The target is a pentapeptide repeat protein from Pseudomonadota.

Target sequence: MASKFSKRWTAGQLAALEKILADAARKANLGPMPESDFGLTDDGKVDFRGAVLREAVRYLRVSNVDFSDLVFQEGASINESELTDCRLDRIDMRNVFVRRRFARCSFLGAKLGGARLGGVFSDCTFEGATLSKAFATDVRFERCIFTGATLSGVHFISCTFDQCVFDGVKKLSGSVAGSRFIGESVQAHLSDCIVDNVRFAS

Starting nanobody, numbered sequentially along the chain: QVQLVESGGGLVQPRGSLRLSCAASGFTSIPYFMSWYRQAPGKEREMVSTIIIKNGNTNYSDSVKGRFTISRDNAKNTVYLHMNSLKPEDTAVYYCNALTRGGGPWGQGTQVTVSS

Predicted complex (target, then binder):
Amino acid sequence: MASKFSKRWTAGQLAALEKILADAARKANLGPMPESDFGLTDDGKVDFRGAVLREAVRYLRVSNVDFSDLVFQEGASINESELTDCRLDRIDMRNVFVRRRFARCSFLGAKLGGARLGGVFSDCTFEGATLSKAFATDVRFERCIFTGATLSGVHFISCTFDQCVFDGVKKLSGSVAGSRFIGESVQAHLSDCIVDNVRFAS
Amino acid sequence: QVQLVESGGGLVQPRGSLRLSCAASGFTSIPYFMSWYRQAPGKEREMVSTIIIKNGNTNYSDSVKGRFTISRDNAKNTVYLHMNSLKPEDTAVYYCNALTRGGGPWGQGTQVTVSS
């Protein structure tokens, strides 16, 4: 079901957003944050909620943007990108590549089933997110929150989970083979997982 | 909506100590974690220390490990950064952050200056 934010976008505004993101990606560095026709959210983020992306965006490097309820048309993506202090709440990224670097980002209620995660996720929340059958190889999760998340049948191979919180996870099953868990005991949460060559450290 | 107010910065001599405070206000919700970040002129904002509120686990960047201690007041939504053995390299604006529903606006920060 489309969010209330998706109805506010005109075709011209969506085309302008795509140009803004493409220009930001081409600059390769942090420039001035793009402005939104909708201003800032209540918590001070650039308001791109409910936008529809029709093209793949790569190498985006942005901060303090609210991409919640973003809709990806076939072939669209945000990949090989660095997002900092961003919201991606309720975003539908099923079977999409989610790669490179995410710091202090929210994936609250996000649909990440079958997503292919890559790179580093630091200080992110996946509360209420669905990551069923998500795939991650050699990914680093630092201080990430999985409370209320559903991680059924995941393929988290050779990953690092450093000080992550699994208390209150709804489901965790699949494979975490070769992965490293650093911090307080997580073993009780792994009873339904394949744990070949998993390492635990304090 | 949670609001974060940093305080306790100031000018201090090398090897001195300082305690920063971060008070959360406007909300009774408990964040997932609270963190201290710092930003020196010309540098990117970097994580200094974090505490996971639910289980009390702490984490520190390598540059401050053994010198800084993050702690929480059990009776308040207040987090402290106790900084010992301060060095000129610690000079920066220190920011508090709390993860509630994807974070929140950054405060104004508090300046820490360690004389050379």

Every structure and binding outcome here was predicted by computation, not measured.

## Design 1: position 57

Swapping the binder's asparagine 57 to alanine left it a weaker predicted binder. Asn57, in CDR2, had only grazed the target's Glu184, yet the variant could not be placed reliably on the target. So faint a contact did not explain the loss, and the starting design remained the parent.

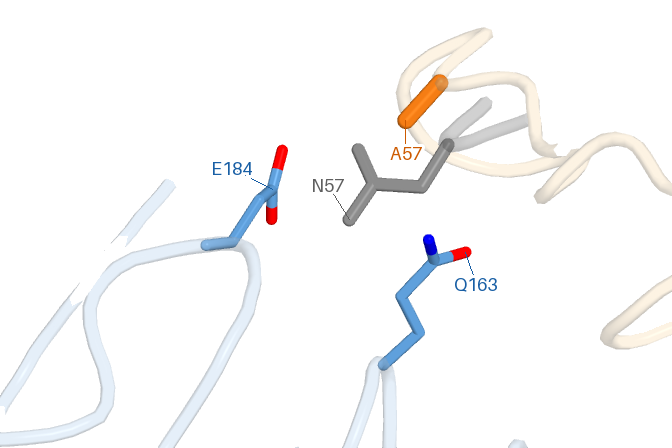
Asparagine 57 to alanine near target Gln163 and Glu184, with the old side chain gray, the new one orange and target residues blue. In every panel, a dashed line is a polar contact in that particular model; the discussion ignores those that don't recur across predictions.

## Design 2: positions 52 and 99

Given isoleucine 52 to asparagine and leucine 99 to methionine, the variant was expected to outbind the parent. In CDR3, Leu99 had skimmed the target's Asp123, Cys124, Thr125 and Ile145, whereas the longer, more flexible Met99 settled against all four. In CDR2, Asn52 gave up isoleucine's packing on target Val165. The binder's Tyr32 and Phe33 picked up that valine, with Phe33 leaving target Ile145.

The closer fit of methionine was a plausible cause, but neither swap was tested alone. Both went into the new parent.

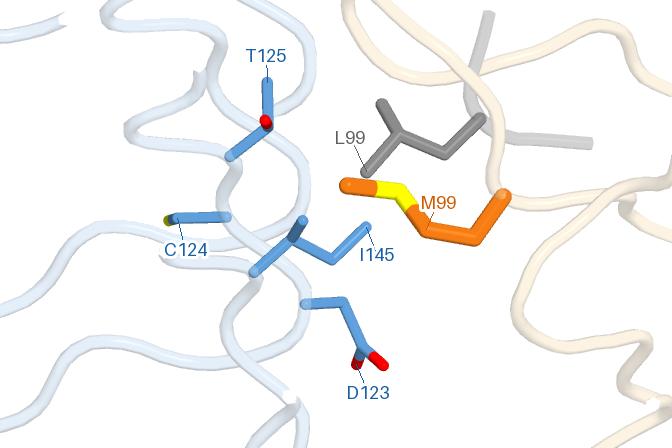
Leucine 99 to methionine beside target Asp123, Cys124, Thr125 and Ile145.

## Design 3: positions 32 and 33

Tyrosine 32 to phenylalanine with phenylalanine 33 to isoleucine had a strongly unfavorable predicted effect on binding. In the parent these CDR1 rings shared the target's Val165, with Tyr32 also on Ile145 and Phe33 on Arg143. The variant had no dependable binding pose. Branched isoleucine may have been a poor substitute for a flat ring, though this pair could not separate the two swaps. Both were dropped.

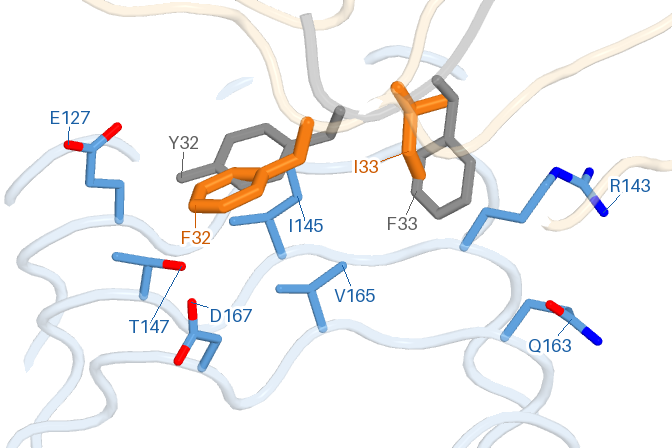
Tyrosine 32 to phenylalanine and phenylalanine 33 to isoleucine near target Arg143, Ile145 and Val165.

## Design 4: positions 33 and 59

With phenylalanine 33 to glutamate and asparagine 59 to glutamine, predicted affinity worsened sharply. Phe33 had covered the target's Arg143 and Val165, while Asn59 in CDR2 only brushed target Gln163. No convincing complex emerged. Putting a charge where a ring had covered a valine seemed the likelier problem, but the swaps came together, and neither was kept.

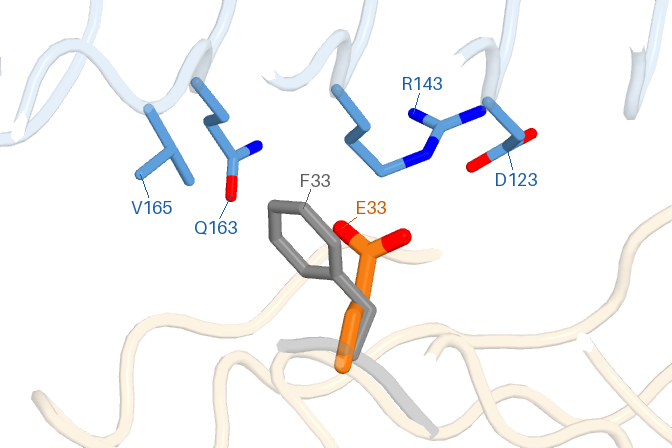
Phenylalanine 33 to glutamate, with the variant laid onto the earlier design's pose, near target Asp123, Arg143 and Val165.

## Design 5: position 33

In the phenylalanine 33 to glutamine variant, modelled recognition of the target was far poorer than in the parent. This single, uncharged swap was enough to leave the pose uncertain. Together with the isoleucine and glutamate variants, it suggested that the target's Arg143 and Val165 suited a broad aromatic face, which can lie along an arginine and cover a nonpolar neighbor. Phe33 stayed.

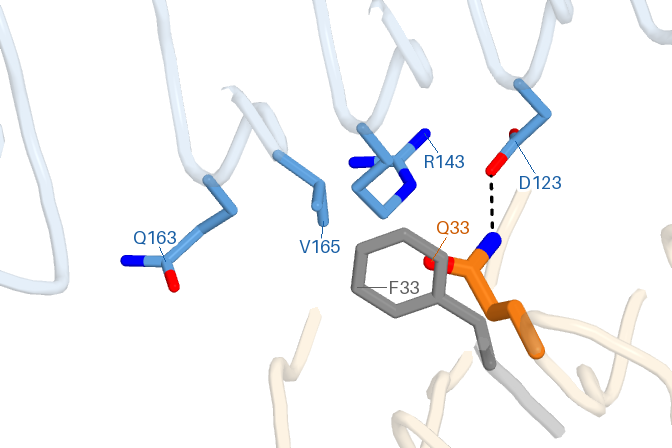
Phenylalanine 33 to glutamine near target Arg143 and Val165.

## Design 6: position 57

Relative to the parent, asparagine 57 to glutamine probably bound better, according to the prediction. Asn57 had been at the fringe of the target's Gln163 and Glu184. Glutamine carries the same amide one carbon farther out, and it packed against Gln163. That reach may have helped in this parent, and Gln57 was carried forward.

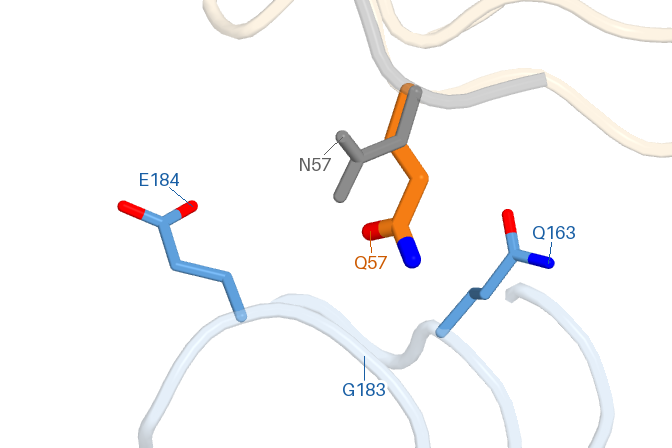
Asparagine 57 to glutamine near target Gln163, Gly183 and Glu184.

## Design 7: position 55

Swapping asparagine 55 to phenylalanine weakened predicted binding. Asn55, in CDR2, had hydrogen bonded to the target's Glu184. The ring still rested against that glutamate but had no polar donor for its carboxylate, which likely made it the poorer partner. Asn55 was retained.

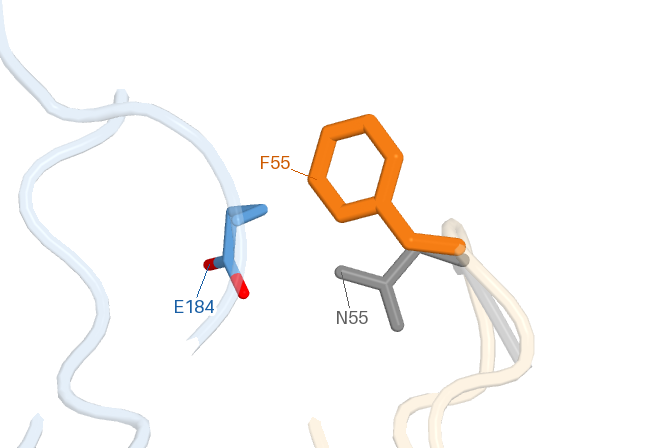
Asparagine 55 to phenylalanine beside target Glu184.

## Design 8: position 103

Given glycine 103 to tyrosine, the variant was expected to roughly equal the parent. Gly103, in CDR3, had just reached the target's Arg87. Tyrosine packed on target Arg104 and Asp123, but the binder's framework Tyr37 lost its hydrogen bond to that same Arg104. Gain and loss may have cancelled, and the parent was unchanged.

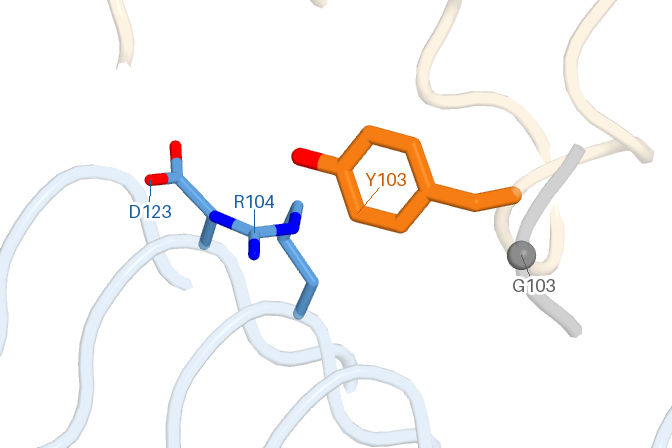
Glycine 103 to tyrosine beside target Arg104 and Asp123.

## Design 9: position 104

The computed effect of the binder's glycine 104 to methionine was favorable. This CDR3 glycine had made no lasting contact, whereas methionine lay across the target's Arg104, Cys124 and Thr125. A flexible, nonpolar chain apparently filled unused space without costing another contact. This design became the parent.

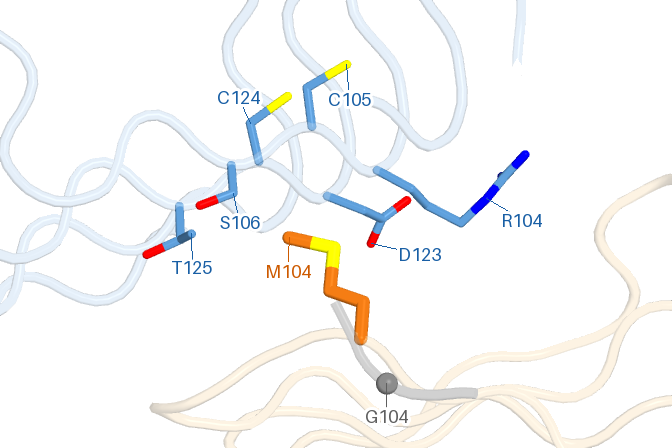
Glycine 104 to methionine beside target Arg104, Cys124 and Thr125.

## Design 10: position 32

With tyrosine 32 to methionine, predicted affinity fell. Tyr32 had packed on the target's Ile145 and hydrogen bonded to its Glu127. Methionine kept Ile145 and added target Val165, but had neither the hydrogen bond nor the ring. A flexible chain perhaps covered this patch less well than a rigid, flat one, and the swap was discarded.

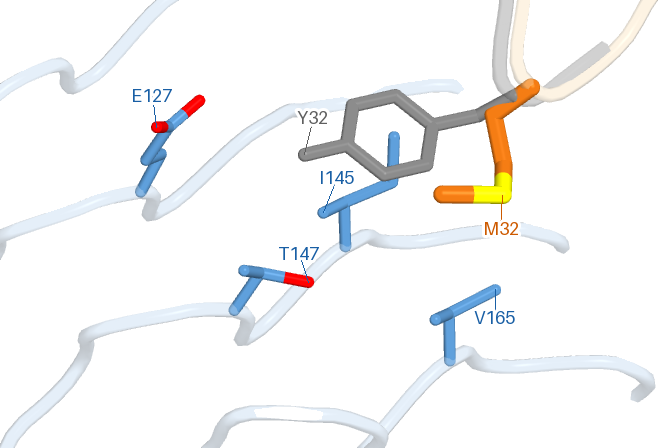
Tyrosine 32 to methionine near target Glu127, Ile145 and Val165.

## Design 11: position 50

In the threonine 50 to glutamate variant, computed recognition was much poorer than in the parent. Thr50, in CDR2, had packed on the target's Arg143. Glutamate kept that contact and added a salt bridge to the arginine, but it also came close to target Asp123. Repulsion between the two acids, plus the cost of pulling a charge out of water, probably outweighed the new pairing. Thr50 stayed.

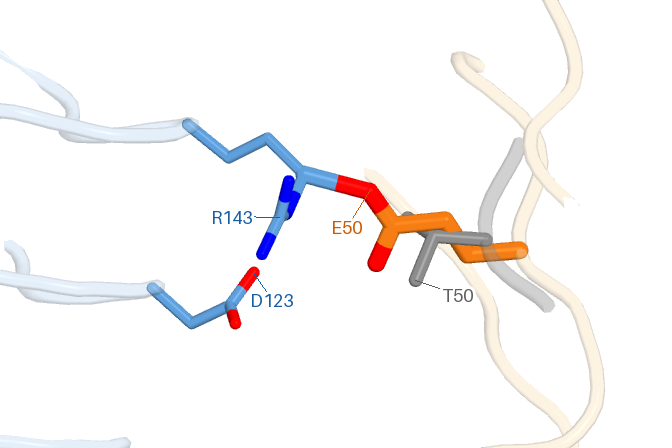
Threonine 50 to glutamate near target Asp123 and Arg143.

## Design 12: position 32

Relative to the parent, tyrosine 32 to glycine was predicted to bind far worse. The hydrogen bond to target Glu127 disappeared, and packing on target Ile145 dwindled to a light touch. The drop was larger than with methionine, suggesting that side-chain bulk over Ile145 mattered. The parent kept Tyr32.

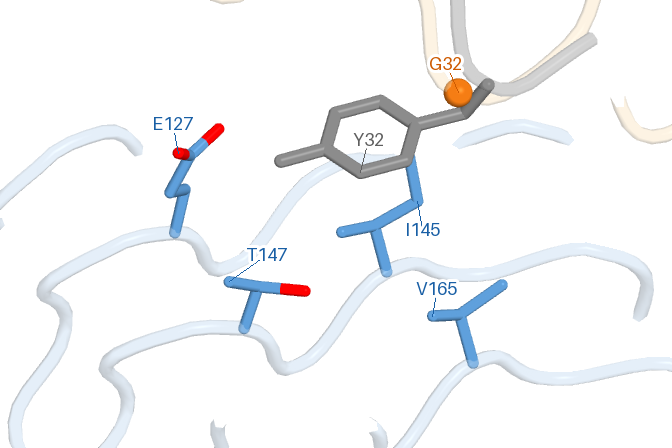
Tyrosine 32 to glycine near target Glu127 and Ile145.

## Design 13: position 97

Swapping asparagine 97 to tryptophan made a stronger predicted binder. Asn97, at the base of CDR3, had hardly reached the target's Arg104. Tryptophan packed on both that arginine and target Asp123, and the binder's Met104 gained contact with target Ser106. An electron-rich indole is a good partner for arginine, which may explain the gain. Trp97 joined the parent.

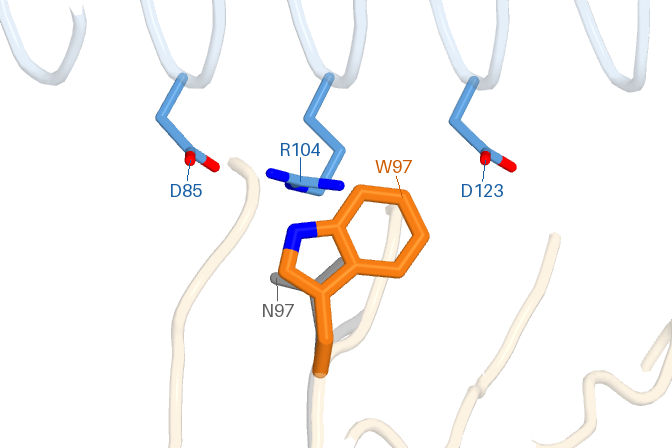
Asparagine 97 to tryptophan near target Asp85, Arg104 and Asp123.

## Design 14: position 59

Given asparagine 59 to serine, the variant was expected to bind about as well as the parent. Asn59 had by now formed a hydrogen bond to the target's Gln163, while the shorter serine only brushed Gln163 and Arg143. The bond apparently added little, perhaps because water could replace it. The swap was not adopted.

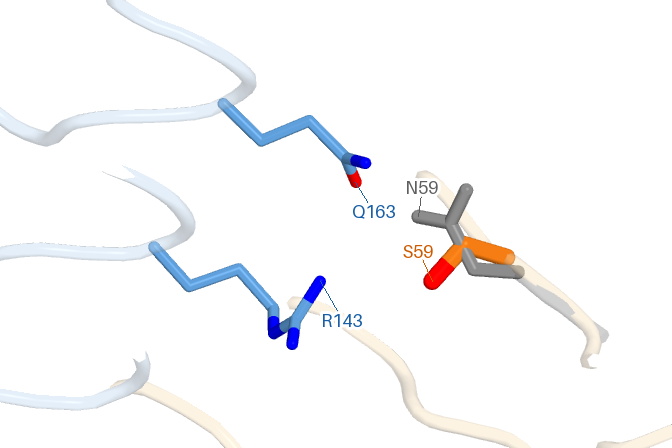
Asparagine 59 to serine near target Arg143 and Gln163.

## Design 15: position 32

Tyrosine 32 to phenylalanine, this time alone, had essentially no predicted effect. In this parent Tyr32 packed on the target's Ile145 without bonding to Glu127. Phenylalanine kept that packing and added target Val165. Set beside methionine and glycine, this suggested that the ring mattered more than the hydroxyl. It also pointed to Ile33 as the likelier trouble in design 3, although that parent was different. Tyr32 remained.

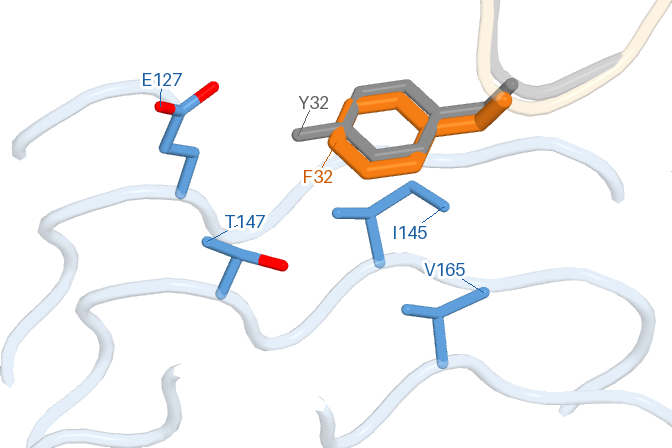
Tyrosine 32 to phenylalanine near target Glu127, Ile145 and Val165.

## Design 16: position 57

With glutamine 57 to alanine, predicted affinity was about maintained. Packing on the target's Gln163 faded to a graze. Elsewhere, the binder's Glu44 lost its salt bridge to target Arg61, and its Met104 left target Ser106. The contacts did not explain why binding held. Alanine had hurt in design 1, so this position may have mattered less once CDR3 packed more fully. The parent kept Gln57.

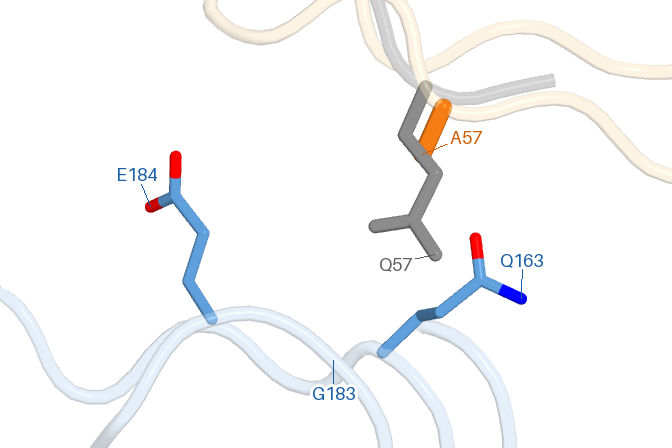
Glutamine 57 to alanine near target Gln163, Gly183 and Glu184.

## The best design and what the target wants

Design 13 was the best overall, with a confidently modelled interface and far better predicted binding than the start. It carried isoleucine 52 to asparagine, asparagine 57 to glutamine, asparagine 97 to tryptophan, leucine 99 to methionine and glycine 104 to methionine.

Final sequence: QVQLVESGGGLVQPRGSLRLSCAASGFTSIPYFMSWYRQAPGKEREMVSTINIKNGQTNYSDSVKGRFTISRDNAKNTVYLHMNSLKPEDTAVYYCWAMTRGGMPWGQGTQVTVSS

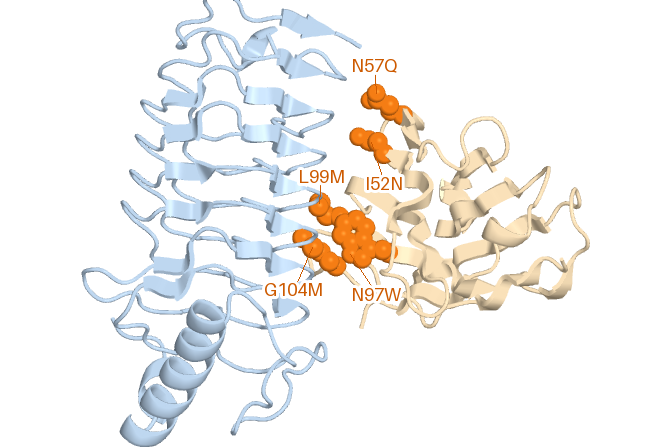
The whole final complex, with the target pale blue, the binder pale orange and side chains that differ from the start as orange spheres.

The predictions favored aromatic rings in CDR1 over the target's Arg143, Ile145 and Val165: phenylalanine at binder position 33, and tyrosine or phenylalanine at 32. In CDR3 they favored large, mostly nonpolar side chains, with Trp97 against target Arg104 and Asp123 and Met104 across the target's Arg104 to Ser106 and Thr125. Met99 covered target Asp123, Cys124 and Ile145, though its benefit was never isolated. The binder's framework Tyr37 and Trp106 also held target Arg104.

In CDR2, the predictions favored neutral Thr50 by target Arg143 and hydrogen-bonding Asn55 by target Glu184, while positions 57 and 59 tolerated smaller residues in the final design. Salt bridges joined binder Glu44, Lys54 and Arg101 to target Arg61, Asp167 and Glu127, respectively, but those binder residues were never swapped.

The predictions argued against removing either CDR1 ring, putting an acid at position 50 near target Asp123, or trading the hydrogen bond at 55 for nonpolar bulk.